Engineer: The target is a GIY-YIG nuclease superfamily protein: MLKRKKRTDRTHAIYVLHVGEQFYIGVTAKTQSTIQKSVEVRFNKHVYRANSESKSWALCEAIRTYGAEAVVVTIAAIVRGKEAAHKLEREMLRELQPVLNTDMRGC

The starting binder is a nanobody: QVQLVESGGGLVQAGGSLRLSCAASGITSRPLFEAWYRQDPGKQRALVARIFSSGGTFYDDSVKGRFTISRDNAKNTVHLQMNSLKPEDTAVYYCNAYYLSLKGDYWGQGTQVTVSS

How does it sit?

Analyst: All structures and binding outcomes here are predicted, not measured. Numbering runs sequentially along each chain. The binder's framework Tyr37 and Leu47 hydrogen-bond to the backbone of target Ile78, on a strand, while its CDR3 Tyr98 lies against target His18, Thr74 and Ala76. Binder Phe33, Phe52 and Phe58 cover a helical face including target Leu88, Met92 and Leu96.

Engineer: Judge the Tyr98 to Arg variant: does predicted binding drop?

Analyst: Yes, it drops sharply. Tyrosine packs against and hydrogen-bonds to target His18 and Thr74. Arginine keeps contact with target Ala76 and bonds to the Ile75 backbone, apparently a poor substitute for a ring lying across the strands.

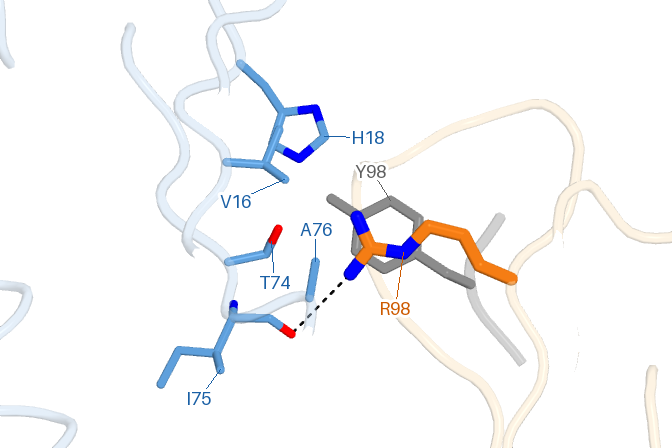
Binder Tyr98 (gray) to Arg (orange), with target residues including His18, Thr74 and Ile75 in blue. In every panel, a dashed line is a polar contact in that particular model; the text counts only contacts that most of the models share.

Engineer: True or false: Phe33 to Tyr, in CDR1, would outperform the running best in predicted binding.

Analyst: False, it would badly underperform. The ring still meets target Ala76 and Met92 but loses Leu96. This greasy patch may accommodate a hydroxyl poorly.

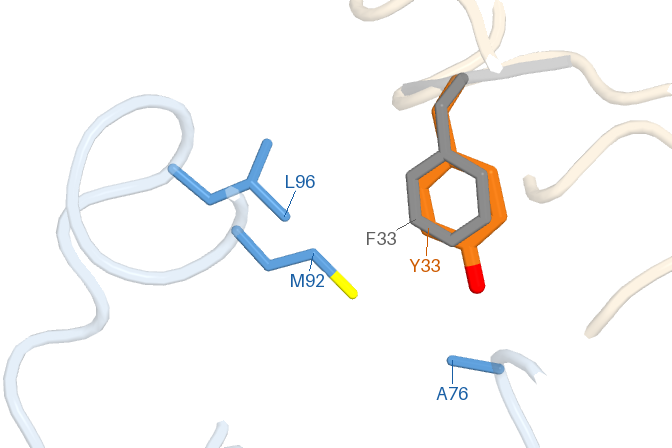
Phe33 to Tyr, with target Ala76, Met92 and Leu96.

Engineer: After Ser54 to Gln, in CDR2, does the binder attach better?

Analyst: Yes, it is predicted to attach better, and this becomes the running best. Serine hydrogen-bonds to target Glu95, whereas glutamine only grazes it, so the contacts don't explain the gain.

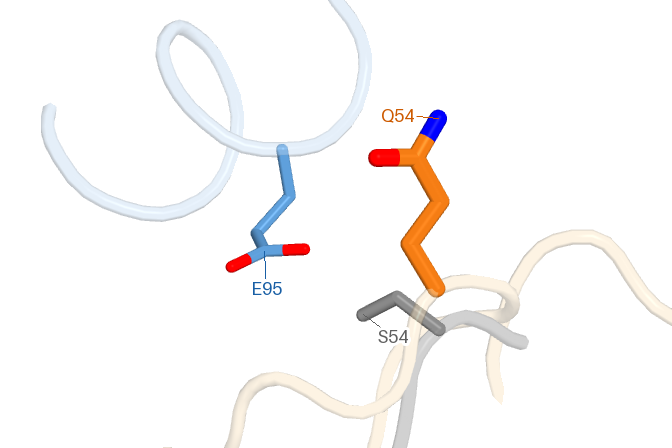
Ser54 to Gln, with target Glu95.

Engineer: Judge the variant combining Phe33 to Tyr with CDR3 edits Tyr98 to Asp and Gly104 to Ala: does modelled binding drop?

Analyst: Yes, steeply. The binder cannot be placed reliably, so its new contacts are unknown. Glycine only skims target Thr74, while both original rings are well packed. Changing them is a plausible cause, though the edits aren't separated.

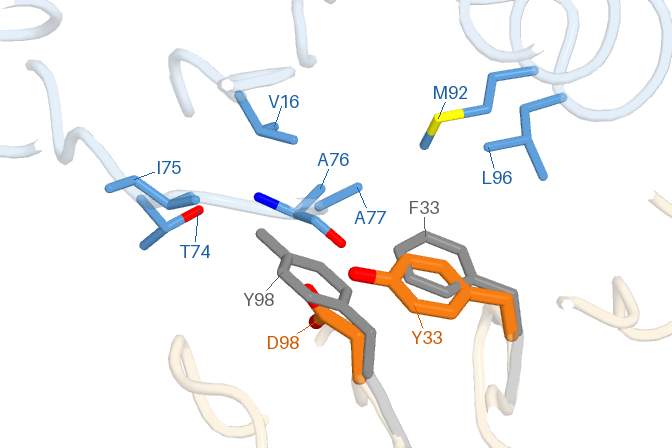
Tyr98 to Asp and Phe33 to Tyr, laid onto the earlier pose, with target Thr74, Ala76 and Met92.

Engineer: True or false: Phe33 to Ile, Tyr98 to Phe and Leu100 to Ile together would outperform the running best.

Analyst: False, predicted binding is far weaker, again without a dependable pose. CDR3 Leu100 previously rests on target Phe23. All the replacements are hydrophobic, but shapes change and binder Tyr98's bonding hydroxyl disappears, suggesting greasiness alone is insufficient.

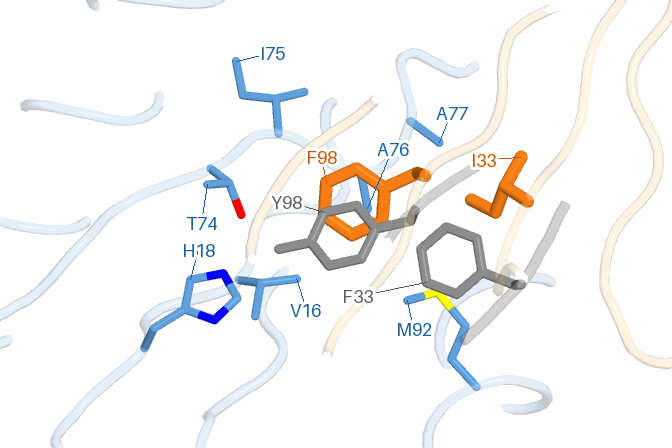
Tyr98 to Phe and Phe33 to Ile, with target His18, Thr74, Ala76 and Met92.

Engineer: After Arg50 to Thr and Phe58 to Tyr in CDR2, plus Asp105 to Ser in CDR3, is attachment better?

Analyst: Yes, computed attachment improves, and all three carry forward. Position 50 gives up a hydrogen bond to the target's Ala76 backbone and just brushes its Leu88. Either ring at 58 lies against target Lys87 and Leu88, and position 105 stays marginal at target Ile75. Shedding charges near a hydrophobic surface may help, but no single edit can take the credit.

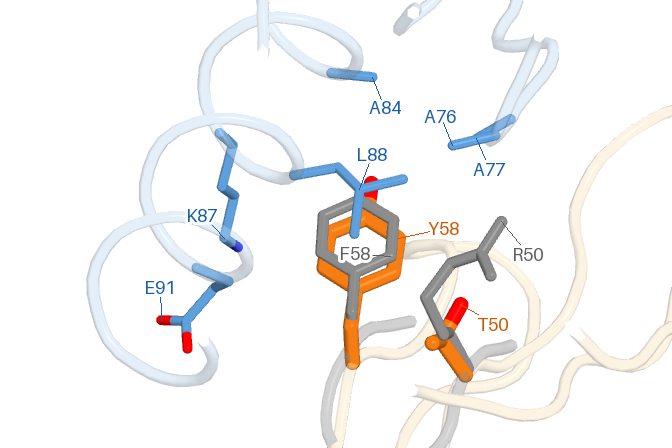
Phe58 to Tyr and Arg50 to Thr, with target Ala76, Lys87 and Leu88.

Engineer: Judge the Leu100 to Ser variant: does predicted binding drop?

Analyst: No, it holds steady, and leucine stays. Packing against target Phe23 fades to light contact with it and His18, so that packing seems dispensable.

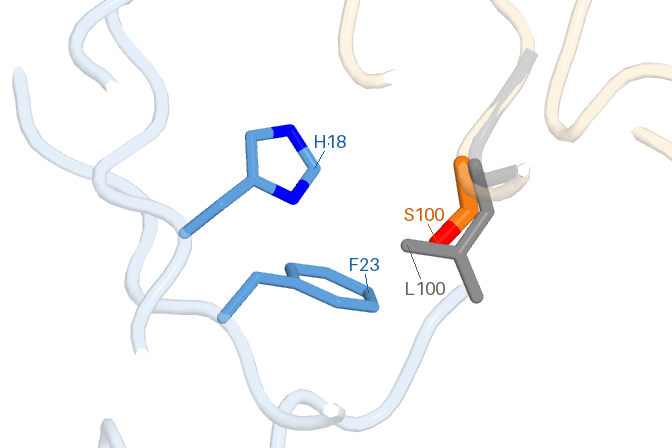
Leu100 to Ser, with target His18 and Phe23.

Engineer: True or false: Thr50 to Glu, Leu100 to Arg and Gly104 to Ser together would outperform the running best.

Analyst: False, modelled binding is much worse, and the pose changes. Position 50 moves from target Leu88 to a hydrogen bond with His18, position 100 swaps target Phe23 for Glu95, and 104 has no consistent partner. The new charges may disfavor the original seating.

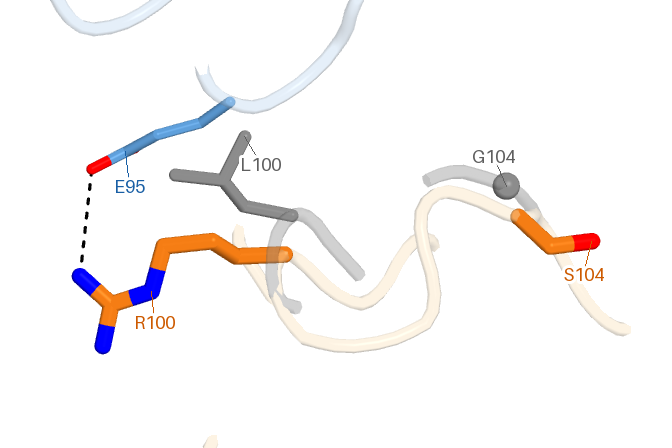
Leu100 to Arg and Gly104 to Ser, with the old binder laid onto the new pose, beside target Glu95.

Engineer: After Thr50 to Leu, does the binder attach better?

Analyst: Yes, it is expected to attach better, making this the running best. Leucine packs against target Leu88, which threonine scarcely reaches, so a longer nonpolar side chain probably fills the space better. Binder Gln44 and Leu47 also gain packing against target Ile78 and Val79, respectively.

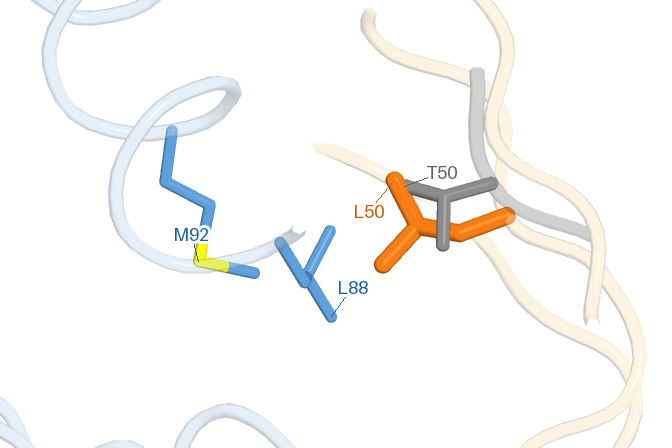
Thr50 to Leu, with target Leu88 and Met92.

Engineer: Judge the Phe33 to Ala variant: does computed binding drop?

Analyst: Yes, it drops a long way. Phenylalanine spans target Ala76, Met92 and Leu96, while alanine makes no lasting contact. Binder Leu47 and Tyr58 also lose hydrogen bonds to the target backbone at Ile78 and Ala84, suggesting the ring steadies the wider interface.

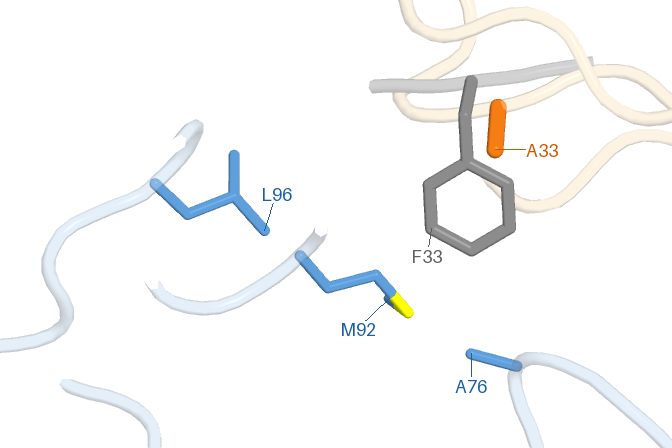
Phe33 to Ala, with target Ala76, Met92 and Leu96.

Engineer: True or false: Gln54 to Glu, Tyr98 to Arg and Leu100 to Arg together would outperform the running best.

Analyst: False, predicted binding falls far short, in a different pose. Position 54 grazes target Glu21 instead of Glu95. The arginines bond to the target backbone at Ile75 and Gly20, but tyrosine's hydrogen bonds and leucine's packing are gone. Tyr98 to Arg is a likely contributor, given its effect alone.

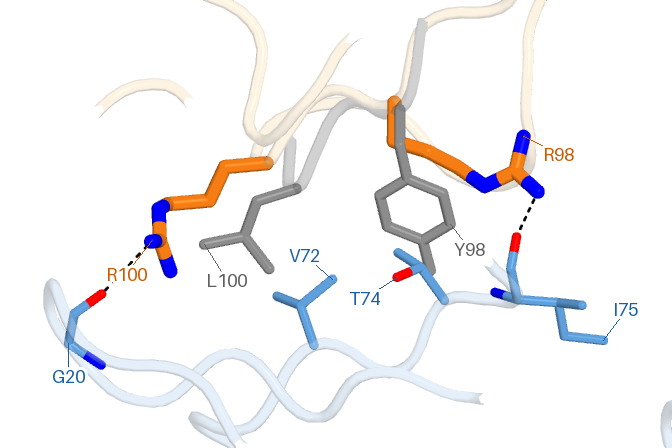
Tyr98 to Arg and Leu100 to Arg, with the old binder laid onto the new pose, beside target Gly20, Thr74 and Ile75.

Engineer: After Gly56 to Asp, in CDR2, is attachment better?

Analyst: No, it is predicted to be about as before, so glycine stays. Aspartate presses against target Glu95, which glycine hardly meets, but their like charges may cancel any benefit.

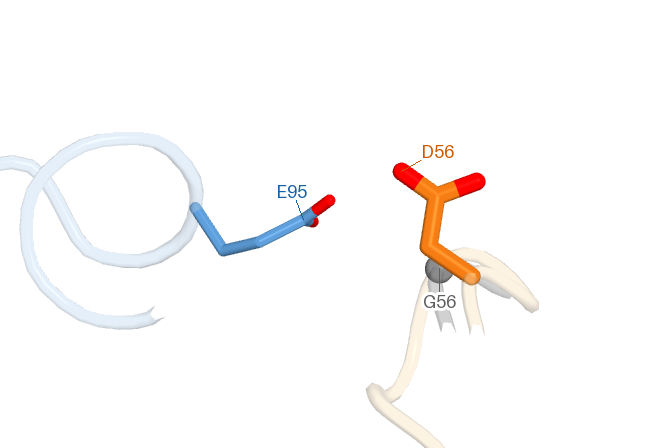
Gly56 to Asp, with target Glu95.

Engineer: Judge the Leu100 to His variant: does modelled binding drop?

Analyst: No, it holds steady. Histidine keeps the packing against target Phe23 and adds a hydrogen bond to the Glu21 backbone, perhaps merely replacing one to water. Leucine stays.

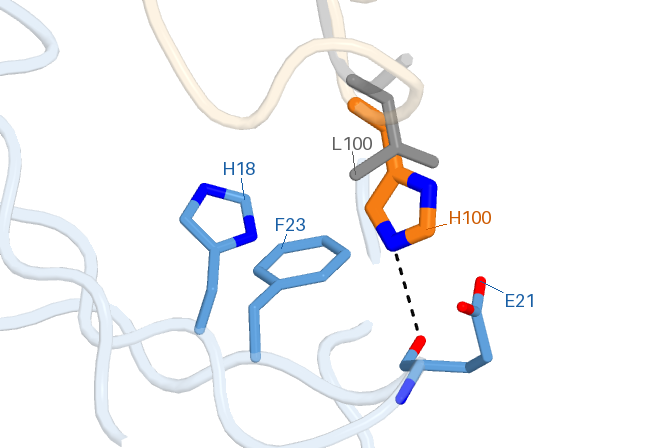
Leu100 to His, with target His18, Glu21 and Phe23.

Engineer: True or false: Lys103 to Gln, in CDR3, would outperform the running best.

Analyst: False, the two would tie in predicted binding, and lysine remains. Both lie against target His18 and Val72, so the positive charge appears unnecessary.

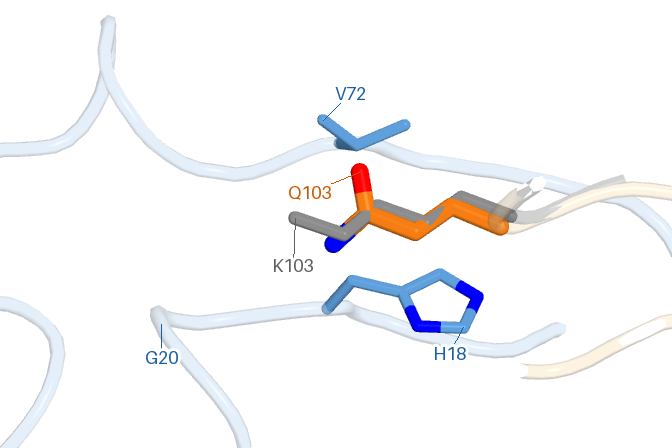
Lys103 to Gln, with target His18, Gly20 and Val72.

Engineer: After Phe52 to Asn, in CDR2, does the binder attach better?

Analyst: No, it is expected to attach less well. Phenylalanine covers target Glu91, Met92, Glu95 and Leu96, whereas the small, polar asparagine only brushes Glu91. Binder Ser53 gains a hydrogen bond to target Glu95, seemingly too little compensation.

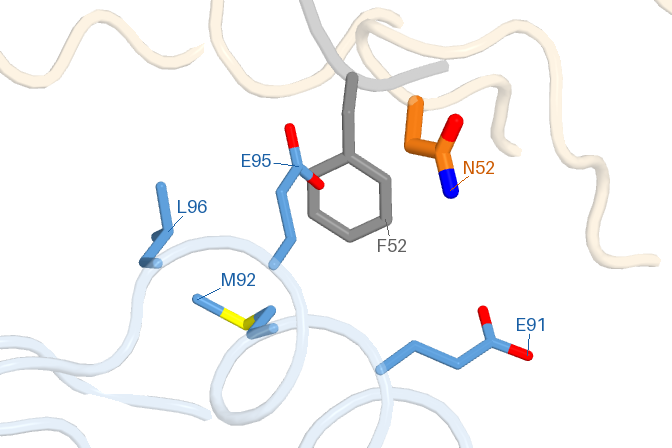
Phe52 to Asn, with target Glu91, Met92, Glu95 and Leu96.

Engineer: Judge the Lys103 to Arg variant: does predicted binding drop?

Analyst: No, it holds steady, and lysine is kept. Arginine stays against target His18 and trades Val72 packing for a hydrogen bond to the target's Gly20 backbone, apparently an even exchange.

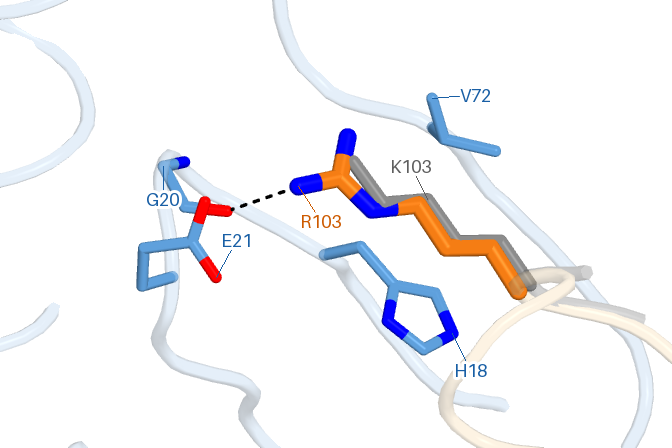
Lys103 to Arg, with target His18, Gly20 and Val72.

Engineer: Which design is best overall?

Analyst: The one carrying Arg50 to Leu, Ser54 to Gln, Phe58 to Tyr and Asp105 to Ser. Its interface is confidently modelled, and its predicted binding is far better than at the start: QVQLVESGGGLVQAGGSLRLSCAASGITSRPLFEAWYRQDPGKQRALVALIFSQGGTYYDDSVKGRFTISRDNAKNTVHLQMNSLKPEDTAVYYCNAYYLSLKGSYWGQGTQVTVSS

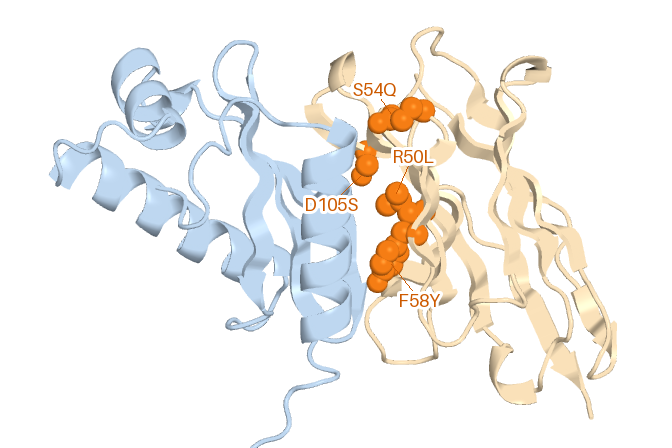
The final complex, with the target pale blue, the binder pale orange and side chains that differ from the start as orange spheres.

Engineer: What does this target want from a binder?

Analyst: The predictions favor hydrophobic cover for its helical face: binder Phe33 against target Met92 and Leu96, a broad ring at 52, and leucine at 50 against target Leu88. Binder Tyr58 fits alongside, though its contribution is never isolated. On the strands, they favor binder Tyr98, whose ring and hydroxyl engage target His18 and Thr74, with framework Tyr37 and Leu47 holding the target's Ile78 backbone.

Glutamine beats serine at binder position 54 for unclear reasons, while 56, 100 and 103 tolerate the single edits tried without gaining. The predictions argue against shrinking or hydroxylating binder Phe33, putting arginine at 98, or trading the ring at 52 for a small polar side chain, even when a new hydrogen bond comes in exchange.